The starting design was an 82-residue minibinder modelled against a peptidyl-prolyl cis-trans isomerase from Naegleria. All structures and outcomes described here were computed, not measured.

Target sequence: MSRPIVFMEFNVANKKVGRVEIELFSDIVPKTAENFRALCTGEKGQKGGKALHYKNCKVHRIEPGFCIQSGDILKGNGTGGKSIYDSGKLEDENFTVKHSGPGIVSMANSGPNTASSQFFFTMSDEALPQLDGKHVAFGKVISGYDVLKSLEQYGNRLGNVDKKVVICDCGQVQ

Starting binder sequence: MSEQDLDHLEMAAKFILEEFGSPVTIKFEDIEFDEEKNEFTFPAVKAGGVFHVKVKVLGENRVFVRVYDEEGNLLKEQELEK

This is the structural model for those sequences.
């Protein structure tokens, strides 16, 4: 079975700035990849009155040279999230994929087995071994990394985002 | 906020990343400073919640960091020097 490819398009201050395409490692981390894929399409609909969908989700953290984080579909500010699964959580499936360079897509969490919908892109030209074994990496950017680089101008050393940055559209390419 | 303040707060964020594996955001508007204690207090936003953090400034390159969970339990404390 081929790896899914998803896309995300970003607005800054209500103006579209570009599109990113992400290959999902469904052969390595099928449960984690499926969660991300379905949140990109929105196919699971709503749960508890909230859309299980990344569309219109804020980019709430940008730390230039380190990461760009989004995917808080519940709160939009980093304190929430919900997986597509019944528990609303996502266990750490495995740590096979390493944070080996830029453009890795990985699950955010607050400790073992606490991931749900928040994710980040790595923005470091060097490996980030401090993340290995702690965050489940599940994909890589295959197109549009320069769009992510352009978003770094809106972040800072403490991870604040000084413009409204939003996933204005997302879905599945293949 | 001064560049030195940013240096001290960034030391705390890096410590939290190393100790807890958690990248955090520190929002400027949430930072409080106690001049008598020479201490910053702020929430550090992690995935799915916050840490409550105190950073006591001991010198230009030295801080003492305390990290608490949302219930107020001390998780880790350490003197840092860059």

The binder's first helix lay against a target loop, where Glu3, Asp7 and Glu10 formed salt bridges with target Arg157, and Leu6 and Leu9 rested on target Leu158. The binder loop from Gly21 to Phe28 ran past target His135, Phe66, Arg61 and Asn160. Binder residues 45 to 48, ending the second strand and entering a loop, met target Gly78 and Ala108 to Ser110. Below, residues belong to the binder unless marked as the target's.

## Candidate 1

Arginine was put in place of Glu10, a helix residue paired with target Arg157. The edit was predicted to destabilize the complex greatly and was dropped. Arg10 bridged to target Glu63 and hydrogen-bonded to the backbone of target Arg157, but repulsion between the two arginines probably outweighed these gains.

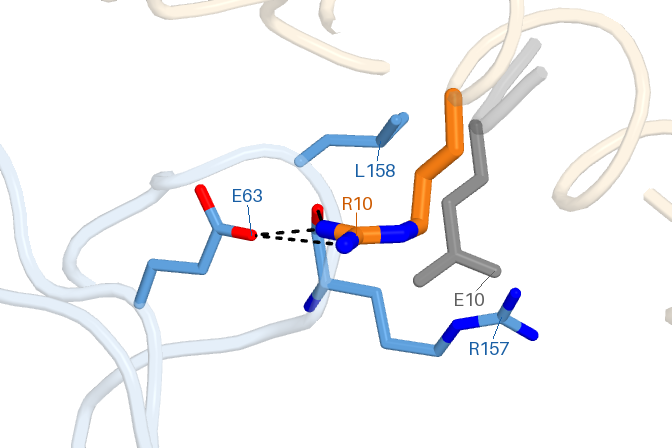
Arginine (orange) in place of Glu10 (gray), with target Glu63, Arg157 and Leu158 in blue. In every panel, a dashed line is a polar contact in that particular model; some don't hold up in repeat predictions, and the text doesn't count them.

## Candidate 2

Asparagine went in place of Thr25, a loop residue that hydrogen-bonded to target Arg61 and touched target Gly159. The outcome was a loss of predicted binding, so threonine stayed. Asn25 touched both residues without the hydrogen bond, and the Phe28 backbone lost its bond to target Asn160. Either loss may have contributed.

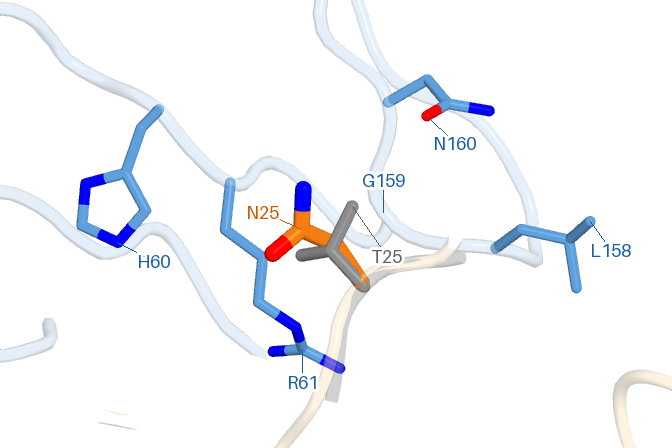
Asparagine in place of Thr25, with target Arg61, Gly159 and Asn160.

## Candidate 3

This candidate had tyrosine in place of Asp7, a partner of target Arg157, and glutamine in place of Phe28, which lay against target Asn156 and Leu158. The pair was computed to be unfavorable and was set aside. Tyr7 found no stable contact and Gln28 only grazed the target. New contacts from Met1 and Leu6 apparently could not replace the salt bridge and aromatic packing.

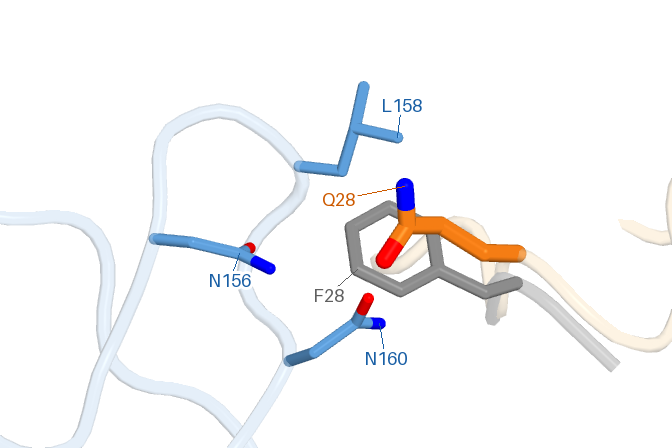
Glutamine in place of Phe28, with target Asn156, Leu158 and Asn160.

## Candidate 4

The edits were glutamate in place of Asp7, glutamine in place of Ala47, leucine in place of Gly48 and histidine in place of Gly49. Asp7 had paired with target Arg157, Ala47 had met target Ala108 to Ser110, Gly48 had bonded to the backbone of target Gly78, and Gly49 had skimmed that loop. The set was predicted to destabilize the complex severely and was discarded. No reliable pose emerged. Bulkier side chains may have crowded this close backbone approach, but no single edit could be blamed.

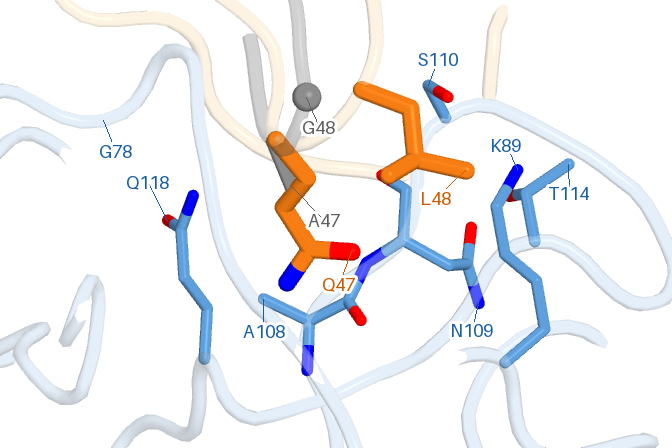
Glutamine in place of Ala47 and leucine in place of Gly48, laid onto the earlier pose, with target Gly78, Ala108 and Ser110.

## Candidate 5

Isoleucine was put in place of Leu17, a helix residue resting on target Phe66. The outcome was a loss of modelled binding, and leucine was retained. Ile17 touched the same residue, so the contacts did not explain the result.

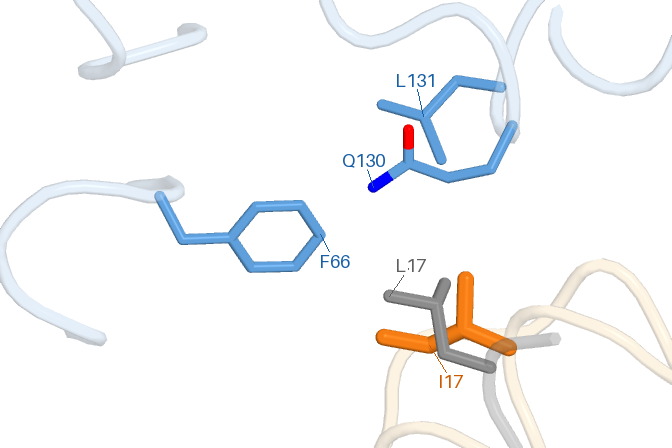
Isoleucine in place of Leu17, with target Phe66, Gln130 and Leu131.

## Candidate 6

Valine went in place of both Asp7 and Leu9, leucine in place of Phe28, and threonine in place of Lys46. The first three had engaged target residues Asn156 to Leu158, while Lys46 had touched target Ser110. The combination was predicted to be unfavorable and was not kept. Thr46 gained a hydrogen bond to the backbone of target Asn109, but Val7 formed no salt bridge and Leu28 lost target Asn156 and Asn160, which plausibly cost more.

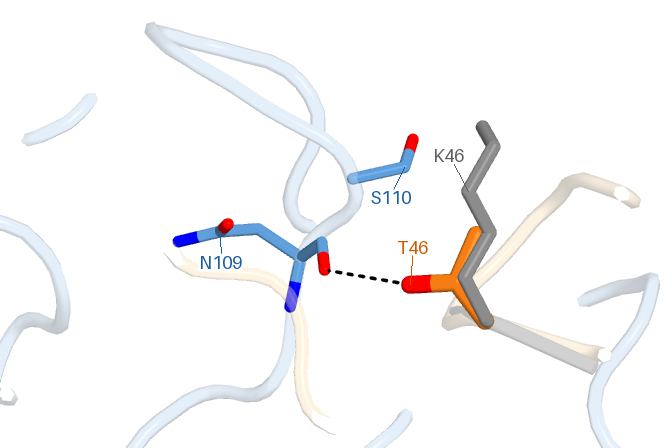
Threonine in place of Lys46, with target Asn109 and Ser110.

## Candidate 7

Isoleucine was put in place of both Leu6, which touched target Leu158, and Val45, which touched target Gly78. The pair was predicted to stabilize the complex, and this candidate became the running best. Both contacts persisted, and Ile6 also reached target Arg157. Fuller nonpolar packing was a likely reason, although neither edit was tested alone.

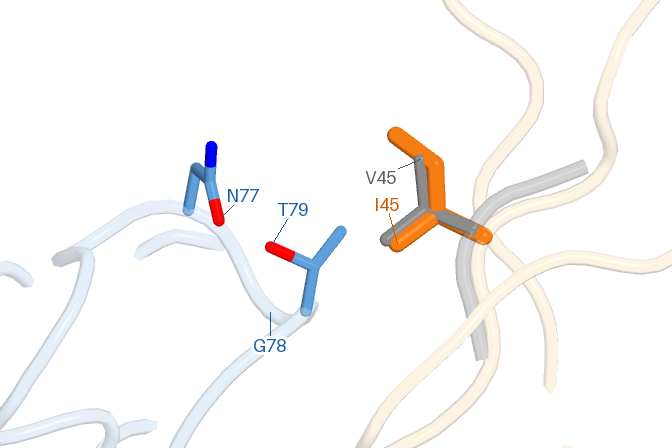
Isoleucine in place of Val45, with target Asn77, Gly78 and Thr79.

## Candidate 8

This candidate had isoleucine in place of Glu10, which paired with target Arg157, and phenylalanine in place of Ile45, which sat on target Gly78. The outcome was a large loss of predicted binding, and both edits were dropped. Ile10 lay against target Arg157 and Leu158, while Phe45 shifted to target Thr79. The missing salt bridge or a poorly fitting ring could have been responsible.

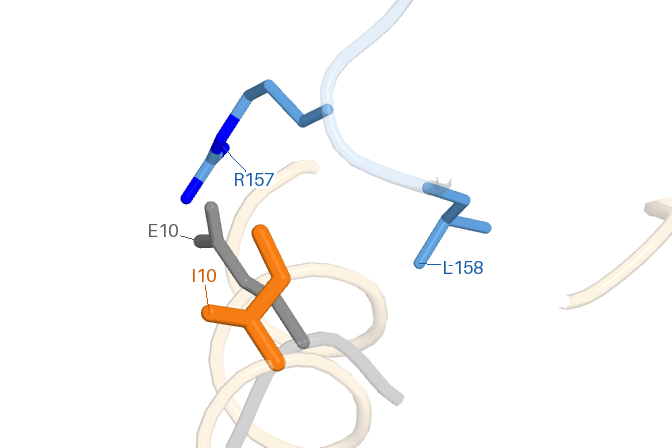
Isoleucine in place of Glu10, with target Arg157 and Leu158.

## Candidate 9

The edits were glutamate in place of Asp7, tryptophan in place of Glu19, and aspartate in place of both Pro23 and Thr25. Glu19 had no lasting contact, whereas Asp7, Pro23 and Thr25 had met target Arg157, Phe66 and Arg61, respectively. The set was computed to be highly unfavorable and was discarded. The binder could not be placed with confidence, leaving the cause uncertain. Burying new carboxylates near a partly hydrophobic surface was one possibility.

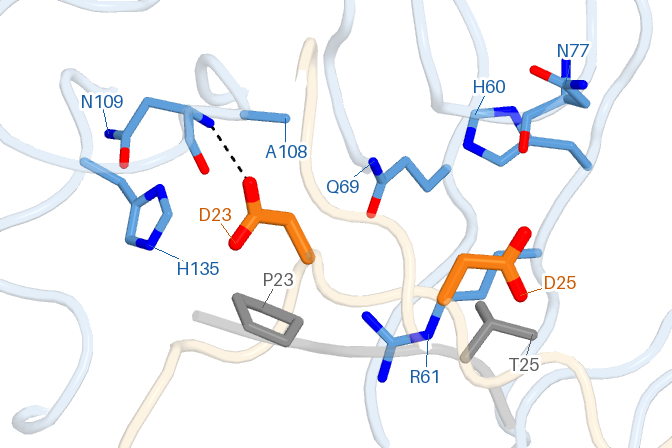
Aspartate in place of Pro23 and Thr25, with target Arg61, Gln69 and His135.

## Candidate 10

Glutamine went in place of Glu10, the salt-bridge partner of target Arg157. The edit was predicted to destabilize the complex, so glutamate stayed. Gln10 hydrogen-bonded to that arginine's side chain and backbone, while Pro23 lost contact with target Phe66. In this design, neutral hydrogen bonds seemed an incomplete substitute for the charge pair.

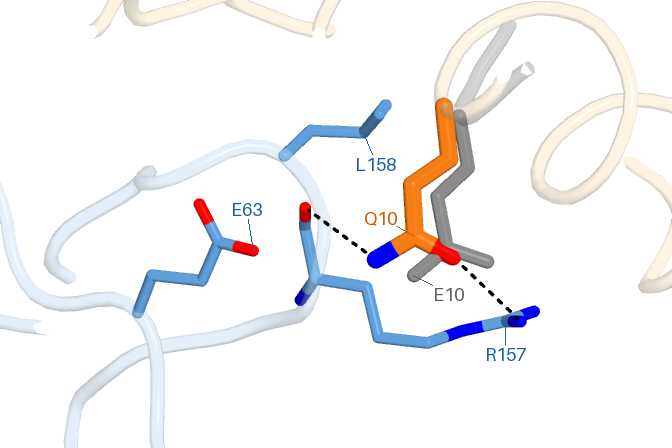
Glutamine in place of Glu10, with target Glu63, Arg157 and Leu158.

## Candidate 11

This candidate carried valine in place of Glu10, proline in place of Ser22, methionine in place of Phe28 and arginine in place of Lys46. Glu10 and Phe28 had engaged target Arg157 and Leu158, respectively, and Lys46 had touched target Ser110, which Ser22 only brushed. The outcome was a large loss of computed binding, and nothing was kept. Met28 preserved the old contacts, and Pro22 and Arg46 added to those with target Ser110. Val10 gave up the salt bridge, a likely cost, and proline may also have strained the loop.

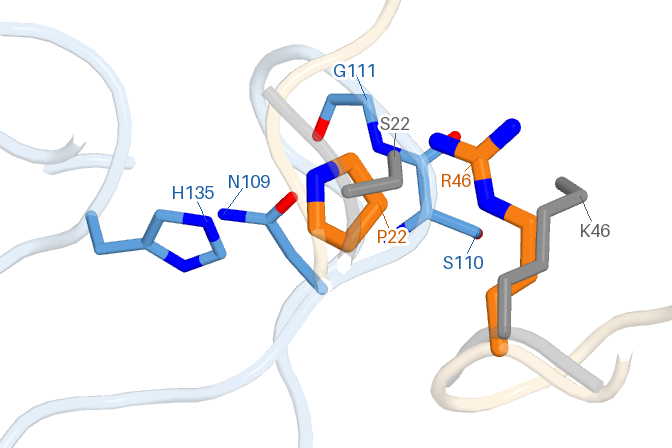
Arginine in place of Lys46 and proline in place of Ser22, with target Asn109, Ser110 and Gly111.

## Candidate 12

Serine was put in place of both Ile26 and Gly48. Ile26 had rested on target Leu158 and made backbone hydrogen bonds to it and to target Asn160, while Gly48 had bonded to target Gly78. The pair was predicted to be strongly unfavorable and was rejected. No dependable pose was found. The edits may have removed a hydrophobic anchor or disturbed a turn suited to glycine.

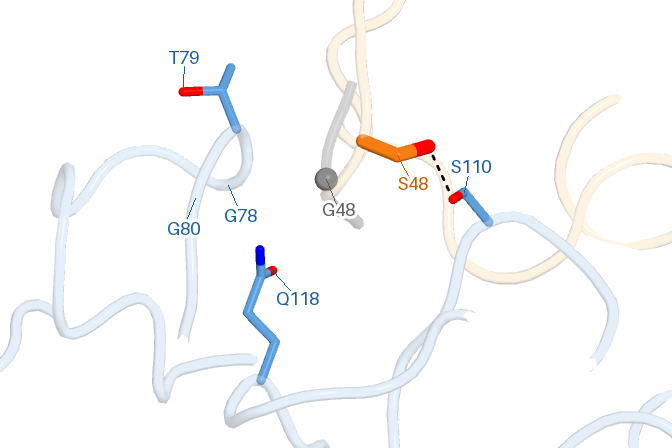
Serine in place of Gly48, with target Gly78, Thr79 and Gly80.

## Candidate 13

Valine went in place of Ala47, a strand residue lying against target Ala108 and Asn109. The edit was predicted to stabilize the complex and joined the running best. Val47 kept those contacts and reached target Gln118, suggesting that its extra methyl groups filled spare room. Elsewhere, Ser22 met target Ser110, Pro23 moved from target Phe66 to His135, and the Gly48 backbone bond switched from target Gly78 to Thr79.

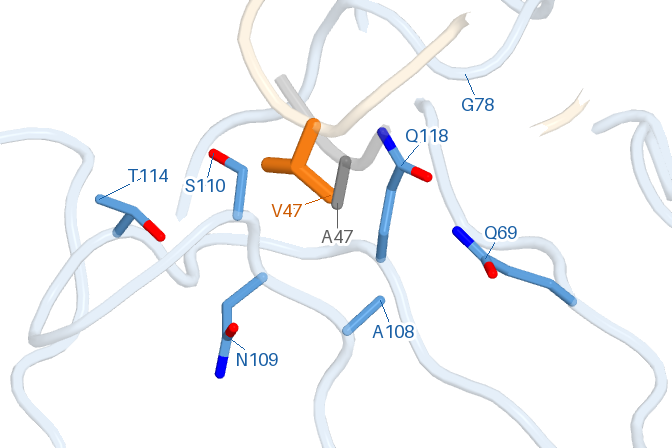
Valine in place of Ala47, with target Ala108, Asn109 and Gln118.

## Candidate 14

The edits were aspartate in place of Pro23, tyrosine in place of Ile45, glutamine in place of Lys46 and isoleucine in place of Gly49. The old residues had contacted target His135, Gly78, Ser110 and Thr79, respectively. The outcome was a large loss of predicted binding, and the running best stood. Asp23 bridged to target Arg61 but sat near the like-charged target Glu63. Tyr45 moved to target Thr79, with which Ile49 no longer shared a backbone bond, while Gln46 stayed on target Ser110. Repulsion and crowding may both have mattered.

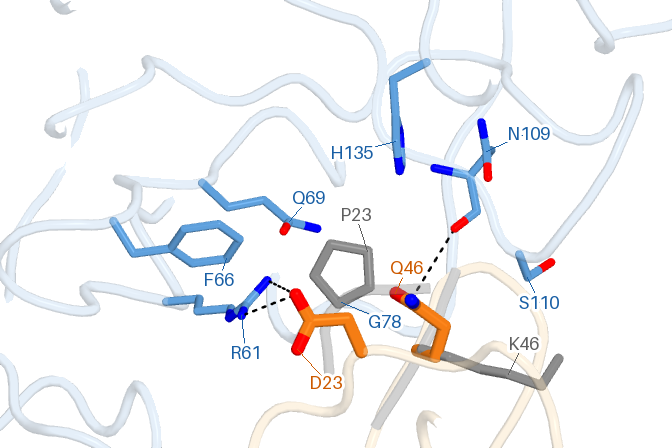
Aspartate in place of Pro23 and glutamine in place of Lys46, with target Arg61, Ser110 and His135.

## Candidate 15

This candidate had valine in place of Ile6, arginine in place of Glu18, serine in place of Gly21 and leucine in place of Pro23. Ile6 had touched target Arg157 and Leu158, the Glu18 backbone had bonded to target Lys134, and Gly21 and Pro23 had met target His135. The set was computed to be favorable and was carried forward. Val6 and Arg18 preserved the earlier contacts, Ser21 added packing against target Lys134, and Leu23 nestled among target Phe66, Phe120 and His135. Leucine's fit to this aromatic pocket was a plausible explanation, though its effect was not isolated.

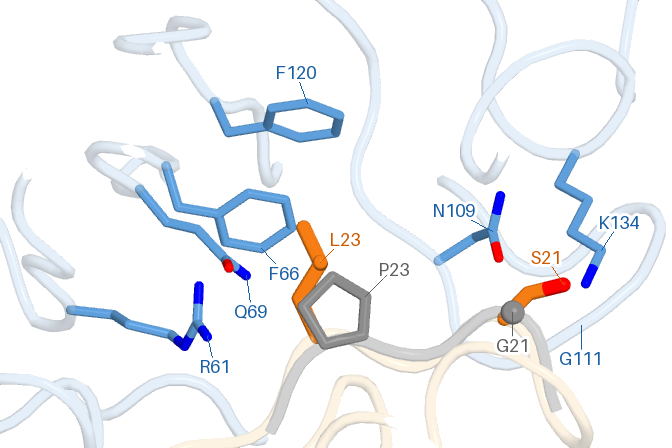
Leucine in place of Pro23 and serine in place of Gly21, with target Phe66, Phe120 and Lys134.

## Candidate 16

Glutamine went in place of Glu10, isoleucine in place of Phe28, lysine in place of Asn38 and asparagine in place of His52. Glu10 had paired with target Arg157 while lying near target Glu63, Phe28 had touched target Asn156 and Leu158, and the two strand residues had no lasting contacts. The set left the predicted stability of the complex about unchanged and was not adopted. Gln10 hydrogen-bonded to target Arg157, Ile28 kept only the backbone bond to target Asn160, and Lys38 and Asn52 found no steady partner. Relief of repulsion from target Glu63 may have offset the losses, which could explain the difference from candidate 10.

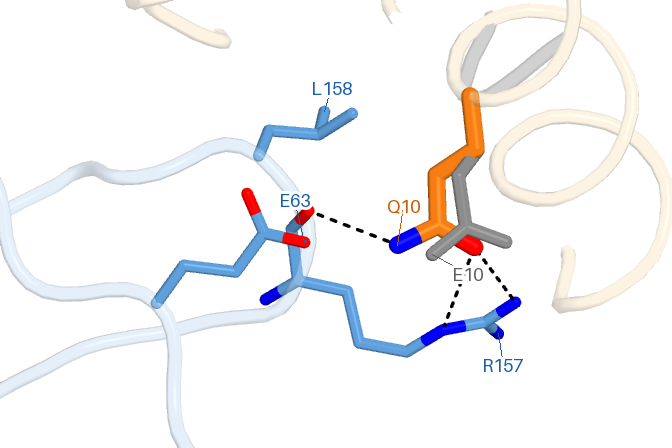
Glutamine in place of Glu10, with target Glu63, Arg157 and Leu158.

## Final design

Candidate 15 was the best overall, with predicted binding far better than that of the starting design. It carried the edits Val6, Arg18, Ser21, Leu23, Ile45 and Val47, and its interface was modelled with confidence.

Final binder sequence: MSEQDVDHLEMAAKFILREFSSLVTIKFEDIEFDEEKNEFTFPAIKVGGVFHVKVKVLGENRVFVRVYDEEGNLLKEQELEK

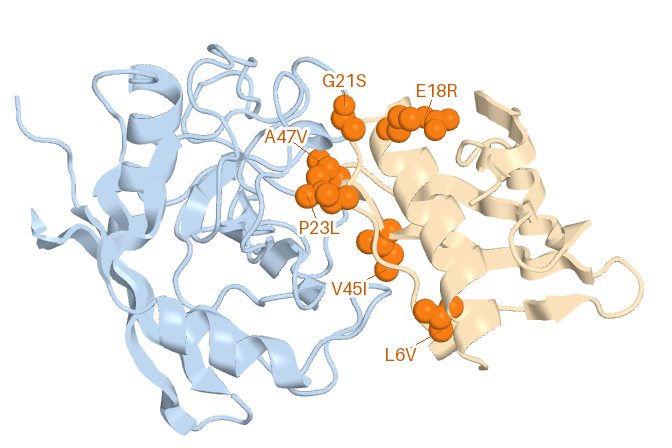
The final complex, with the target in pale blue, the binder in pale orange and side chains that differ from the start as orange spheres.

The predictions favored acidic residues at binder positions 3, 7 and 10 around target Arg157, and nonpolar residues at 6, 9, 26 and 28 around target Leu158. They preferred leucine to isoleucine at 17 and threonine to asparagine at 25. Gains accompanied moderately sized aliphatic side chains: Leu23 in the target's aromatic pocket, Ile45 on target Gly78, and Val47 near target Gln118, the only gain traced to a single edit.

The predictions disfavored a positive charge at position 10, where even glutamine was tolerated only in one combination. On the weaker evidence of grouped edits, they also argued against nonpolar residues at 7 or 10, aspartate at 23, serine at 26, aromatic rings at 45, and replacing Gly48 or Gly49 where the binder and target backbones met.